Target, a RecF/RecN/SMC N-terminal domain-containing protein from a Candidatus Bathyarchaeota archaeon: MDEIETKKRRVFLEAFEKINANLQTYFLKLTGGGSAFLQLENPDEPFHGGIDMLVQFPDKPSIVVSGASGGERSVSAVAFIFALKDFTPSSFYILDEVDAHLDAFHTTRLADLLLEESEKIQFIVITLKPEMVNKAQKIYGVYERNGVSNVVSAKFLEATS

Starting design, a 67-residue minibinder: DDDDDELLFLVVQFKPKDPDERVRVTIYQDDDGDWILLATMESTGEEKEYDLEDLLSSGIVYGLPKN

Predicted structure:
Amino acid sequence: MDEIETKKRRVFLEAFEKINANLQTYFLKLTGGGSAFLQLENPDEPFHGGIDMLVQFPDKPSIVVSGASGGERSVSAVAFIFALKDFTPSSFYILDEVDAHLDAFHTTRLADLLLEESEKIQFIVITLKPEMVNKAQKIYGVYERNGVSNVVSAKFLEATS
Amino acid sequence: DDDDDELLFLVVQFKPKDPDERVRVTIYQDDDGDWILLATMESTGEEKEYDLEDLLSSGIVYGLPKN
Repeated sequence: MDEIETKKRRVFLEAFEKINANLQTYFLKLTGGGSAFLQLENPDEPFHGGIDMLVQFPDKPSIVVSGASGGERSVSAVAFIFALKDFTPSSFYILDEVDAHLDAFHTTRLADLLLEESEKIQFIVITLKPEMVNKAQKIYGVYERNGVSNVVSAKFLEATS
Repeated sequence: DDDDDELLFLVVQFKPKDPDERVRVTIYQDDDGDWILLATMESTGEEKEYDLEDLLSSGIVYGLPKN
């Protein structure tokens, strides 16, 4: 095994551990008490194995995320994306109905997280959840009239509501 | 006239307080009738376009690289 491959493996594993620490932080913020961590299927050959996520929501048993409900998967996916963001920074993110399967509790916590994290990163969210909308600035509404989709700016929406 | 409008979804944002970190979002219809979301970095003018229908199927979409 050449020295370049050994260095790549070490750098990956160091980043993996930092991502895992971040994942726990964001999962805790979203769930109010849960835990999550990533597990390499093959730690000896990390570039050739998959990655599992184990999650424990408050007052529930630990499970592999693939066996979780749609809402639990959504919370877990958001936590994972936030854990990654420091390693592949983006100027903005577009979140399409990531709150669709969330109850009011988790939607509120997600909105609080987005508000907190938005100091340096803009988030653009496609949603109908009042808990999300109430903490954000409305930009557009998309509606259907006679089978035709239309887009209306937030200024027009506020005048008609 | 205005009967039976159905709101499908809202587009909302969480904006940075620093104007140099802000992105302007514009939704418009192109010459083919497709809805486009245009994101413009206010500090650099750099732009990225998204087909709105593709966004609605994507879940989480990354913007422009930061530095």

The site spans target strands around Phe92–Asp96, Gln122–Thr127 and Gln137–Glu144, with neighbouring helices and loops. The binder's first strand (Leu8–Phe14) pairs with the latter two segments, and its fifth strand and flanking loops follow the first. Below, residues numbered up to 67 are the binder's, and higher numbers are the target's. All structures, and all judgments of whether a mutation helps or harms binding, are computed rather than measured.

## Variant 1

D2E + R22E + L64R gives a large predicted loss against the starting design. In its loop, Leu64 packs against target Phe92 and makes backbone hydrogen bonds to Ser90 and Ser91. Arg64 keeps none of this, perhaps because a charged side chain suits the aromatic surface poorly. Glu2 drops the salt bridge to Arg145, while Glu22 forms one with Lys138. On the first strand, Val11 loses its backbone bond to target Ile139.

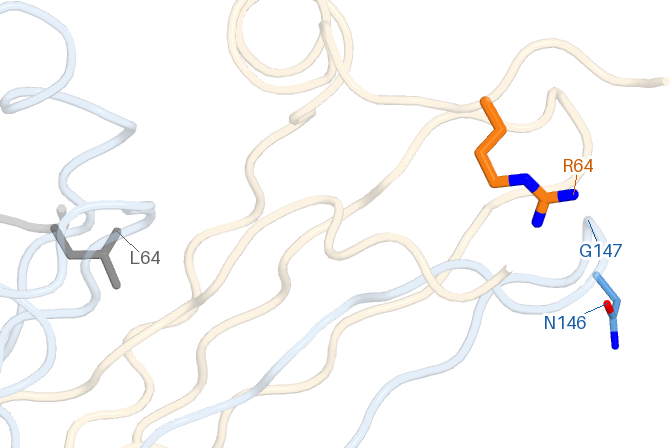
L64R near target Asn146 and Gly147, with the old binder laid onto the new pose (old side chain gray, new orange, target residues blue). In every panel, a dashed line is a polar contact in that particular model; some don't hold up in repeat predictions, and the text doesn't count them.

## Variant 2

L64I + K66L ranks far lower than the parent sequence. Ile64 preserves leucine's contacts in this loop. Leu66 still lies against target Pro89 and Ser90 but, lacking an amino group, gives up the hydrogen bond to the Lys120 backbone. That may contribute, as may the renewed loss of the Val11–Ile139 bond.

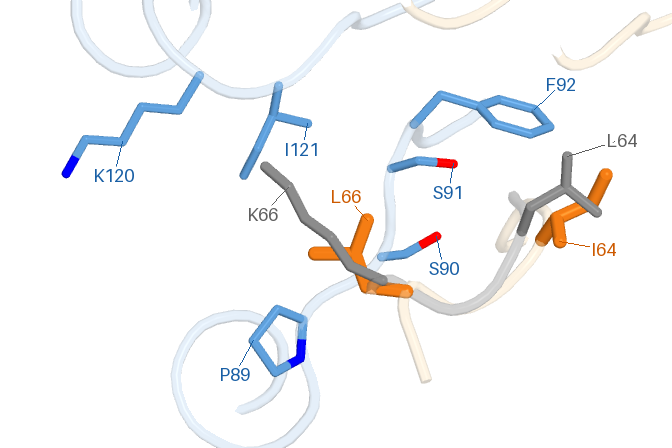
L64I and K66L beside target Pro89, Ser90, Ser91, Phe92 and Lys120.

## Variant 3

D1H + R22V + I27V is predicted to diminish binding sharply. On the second strand, Ile27 rests on target Tyr140 and Val151 and hydrogen-bonds to Tyr140; the shorter valine only grazes Val142, suggesting that reach matters. Val22 gains contacts with Ser91 and Gln122, and residue 1 stays unengaged. Val11 again loses its bond to Ile139.

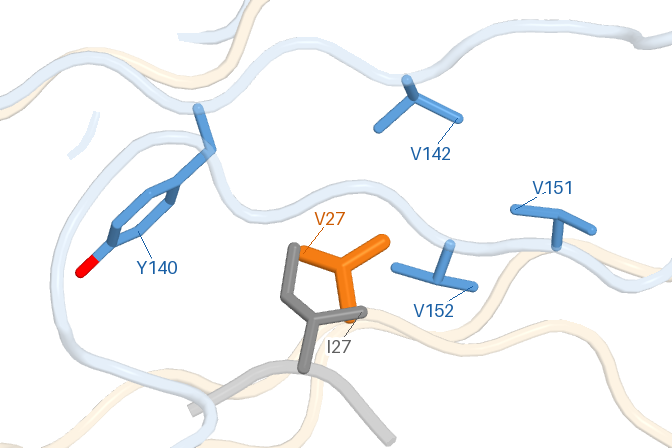
I27V with target Tyr140, Val142, Val151 and Val152.

## Variant 4

Q13Y + Y62D yields a much poorer predicted binder. In the parent sequence, Gln13 hydrogen-bonds to target Gln122 and Gln137, and Tyr62 lies against Tyr93. The variant cannot be placed reliably, so its contacts offer no explanation.

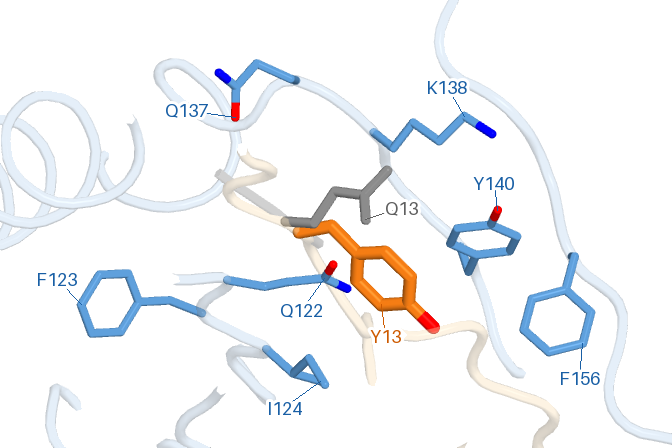
Q13Y among target Gln122, Ile124, Gln137, Lys138 and Tyr140.

## Variant 5

F9Y + V11I + E21Y brings a predicted gain and becomes the parent sequence. Both first-strand mutations preserve the backbone pairing. Tyr9 stays on target Ile126 and now meets Glu97, a plausible neighbour for its hydroxyl. Ile11, one carbon larger than valine, extends its packing from Tyr140 to Ile139 and Val142. Loop residue Tyr21 settles against Lys120, which glutamate only brushed. Closer packing may explain the gain, although no mutation can be credited alone.

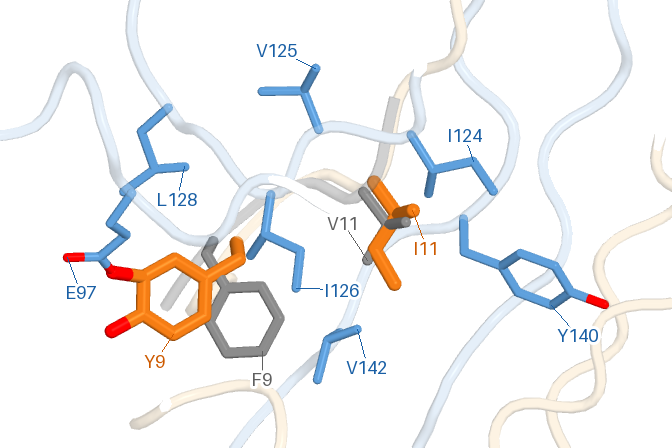
F9Y and V11I with target Glu97, Ile124, Ile126, Tyr140 and Val142.

## Variant 6

D2Q + E6Y + I11M ranks lower. Neutral Gln2 cannot form the salt bridge that Asp2 now makes with target Lys155. Tyr6 removes a like-charge encounter with Glu144 but also loses the backbone bond to it. Met11 stays paired and trades Val142 for Ile124 and Ile126. A loosened N-terminal loop is one possible cause.

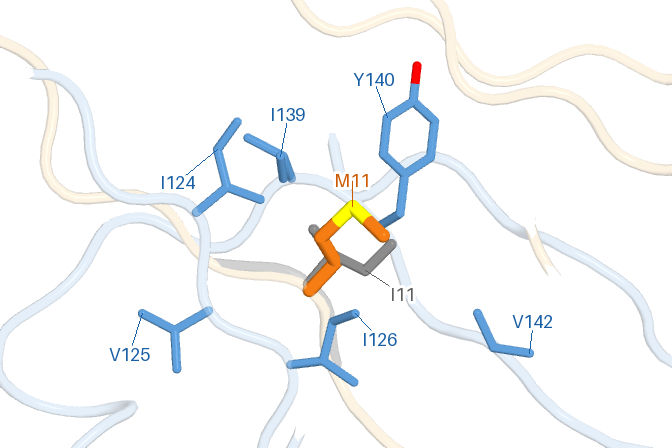
I11M with target Ile124, Ile126, Ile139, Tyr140 and Val142.

## Variant 7

With F14P + K15E, the predicted loss is large. At the end of the first strand, Phe14 fills a mostly hydrophobic pocket that includes target Ala111, Leu114, Leu115, Phe123, Val125 and Met132. Proline retains only Phe123 of these and has no amide hydrogen for strand pairing, probably a costly exchange. Glu15 gains contact with Gln137, while Ile11 loses its bond to Ile139.

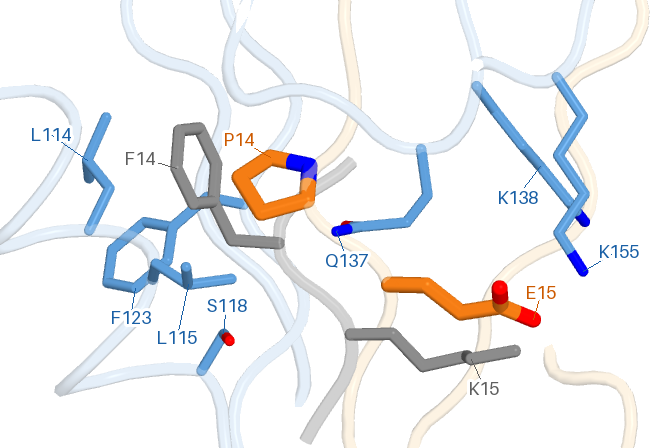
F14P and K15E near target Leu114, Leu115, Phe123, Gln137 and Lys138.

## Variant 8

L10Y + I11M + L56V is a poorer predicted binder. Tyr10 keeps leucine's contacts and adds target Ile139, but Met11 loses both its packing and its backbone bond there. In the binder's helix, the shorter Val56 hardly reaches Ile126, on which leucine rests. The flexible methionine, less suited to strands than isoleucine, is a suspect in this variant and variant 6 but is never tested alone.

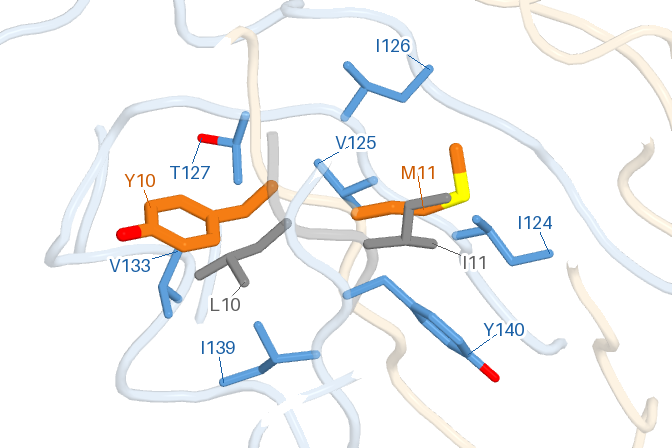
L10Y and I11M with target Ile124, Ile126, Thr127, Val133, Ile139 and Tyr140.

## Variant 9

P16E + K17A + K66A ranks far lower. The mutations remove the Pro16 ring, which lies against target Ile121 and Gln122, the lightly engaged Lys17, and the Lys66 side chain that bonds to the Lys120 backbone. No dependable pose emerges, leaving the cause unresolved among these loop positions.

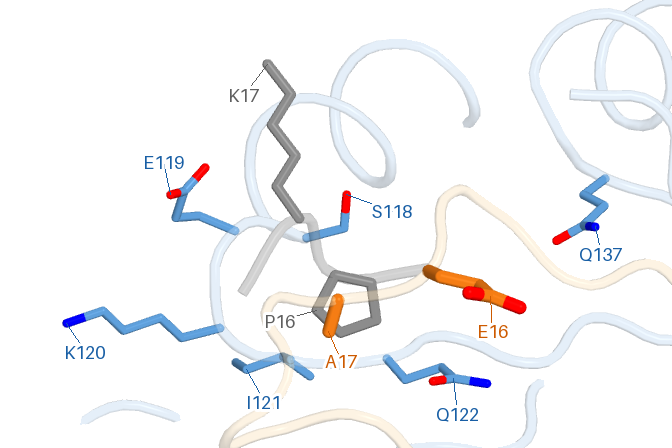
P16E and K17A near target Ser118 to Gln122, with the variant laid onto the earlier design's pose.

## Variant 10

E6D + Y50L + S57A is predicted to diminish binding. Asp6 keeps the backbone bond to target Glu144 without the close like charge, and Ala57 gives up only a marginal contact with Asp96. On the fourth strand, Leu50 retains Ile94 but loses Phe92, so the missing aromatic packing may matter. Nearby, Val61 replaces Ile60 against Ile81 and Leu95.

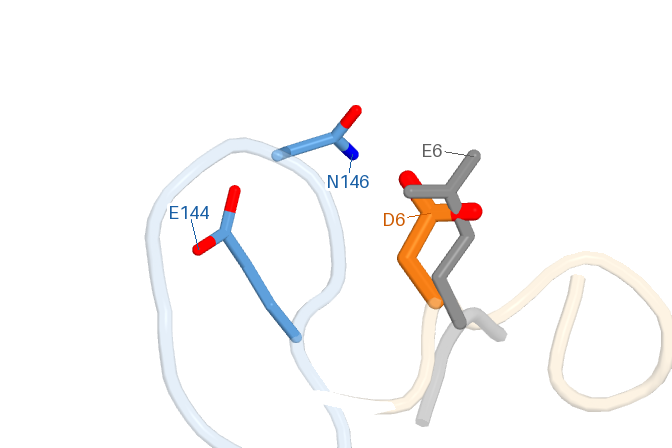
E6D beside target Glu144 and Asn146.

## Variant 11

K15M + Y21E + L52V produces a large predicted loss. Met15 gains contacts with target Gln122 and Gln137, but reverting to Glu21 gives up the packing on Lys120, and the shortened helix residue Val52 no longer reaches Val142. Ile11 also parts from Ile139, so several weakened contacts may add up.

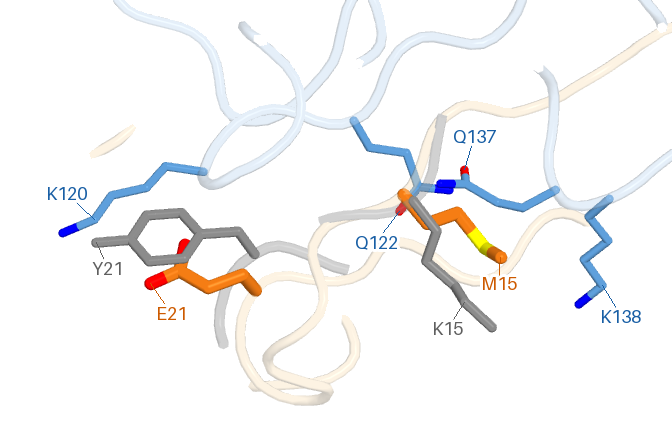
K15M and Y21E with target Lys120, Gln122, Gln137 and Lys138.

## Variant 12

I11V + Y62P leaves predicted binding about the same and is not carried forward. Val11 loses target Val142 but stays paired with Ile139 and Tyr140, while Pro62 still lies against Tyr93. Unless the effects cancel, neither isoleucine's extra carbon nor the tyrosine ring is essential here.

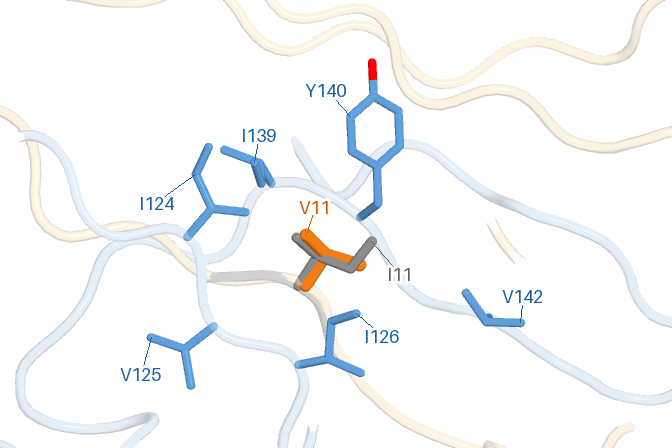
I11V with target Ile124, Ile126, Ile139, Tyr140 and Val142.

## Variant 13

D18S + S57Q ranks level with the parent sequence, which is retained. Ser18 drops a faint loop contact with target Glu119 and Lys120, and Gln57, like serine, only skims Asp96. These side chains appear to contribute little.

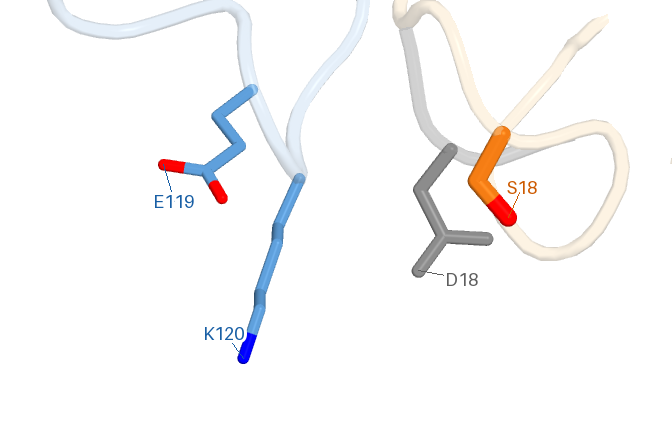
D18S near target Glu119 and Lys120.

## Variant 14

D2P + G59P is predicted to boost binding and becomes the parent sequence. Pro59, in the loop before the fifth strand, keeps the backbone bond to target Asp96 and adds packing against Ile81, for which glycine has no side chain. Its ring may also stiffen the loop. Pro2 makes no lasting contact, suggesting that the salt bridge to Lys155 is dispensable. The two effects are not separated.

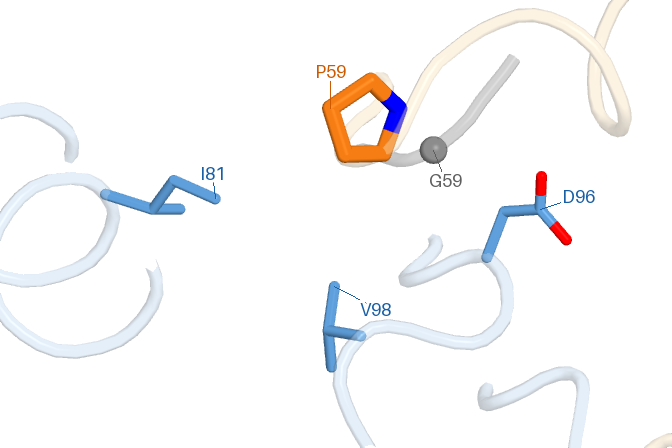
G59P with target Ile81, Asp96 and Val98.

## Variant 15

L10F + Q13Y + F14V is a far poorer predicted binder. Val14 keeps its backbone pairing and touches target Leu114, Leu115 and Phe123, but falls short of Ala111, Val125 and Met132. As with proline, the pocket seems underfilled. Tyr13 loses glutamine's hydrogen bonds to Gln122 and Gln137 and shifts toward Lys138 and Tyr140. Phe10 adds packing on Ile139, whereas Ile11 loses its hold there.

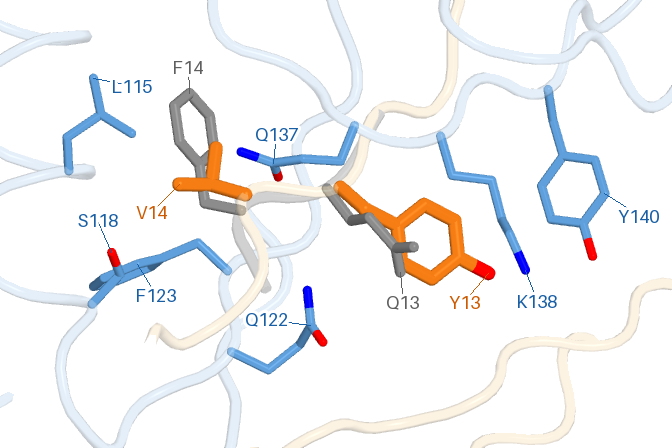
Q13Y and F14V among target Leu115, Gln122, Phe123, Gln137, Lys138 and Tyr140.

## Variant 16

K15E + Y62V results in a predicted loss. Glu15 forms a salt bridge with target Lys138, but Ile11 again separates from Ile139. Tyr62 in this parent sequence reaches Lys85 and Thr88 as well as Tyr93, whereas valine keeps only Tyr93. Since proline was tolerated at 62 earlier, the disturbed first strand may matter more than the smaller side chain.

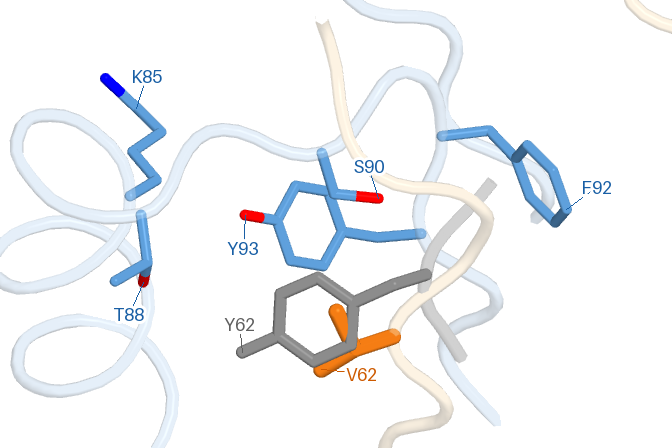
Y62V with target Lys85, Thr88, Phe92 and Tyr93.

## Final design

The best design is variant 14, carrying D2P + F9Y + V11I + E21Y + G59P. It ranks far higher than the start, with a confidently predicted interface.

Final sequence: DPDDDELLYLIVQFKPKDPDYRVRVTIYQDDDGDWILLATMESTGEEKEYDLEDLLSSPIVYGLPKN

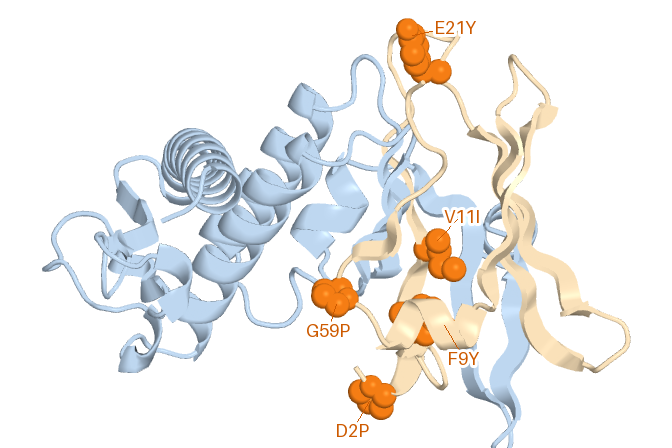
The final complex, with the target pale blue, the binder pale orange and side chains that differ from the start as orange spheres.

## What the target asks of a binder

The predictions favor a first strand fully paired with the target, with a large hydrophobic ring at 14, glutamine at 13, isoleucine or valine at 11 and an aromatic residue at 9. Every variant seen to lose the backbone bond between residue 11 and target Ile139 ranks lower, even when the mutations lie far away.

Around this strand, they favor full-length hydrophobic side chains at 27, 52 and 56, tyrosines at 21 and 50, and prolines at 16 and 59. The C-terminal loop fares best with Leu64 against target Phe92 and Lys66 reaching the Lys120 backbone. Positions 2, 18 and 57 appear permissive.

The predictions argue against shrinking Phe14, placing tyrosine at 13 or methionine at 11, and introducing charge at 64. New salt bridges to target Lys138, from 15 or 22, appear only in lower-ranking variants. Because the mutations come in groups, each single-position preference remains an inference.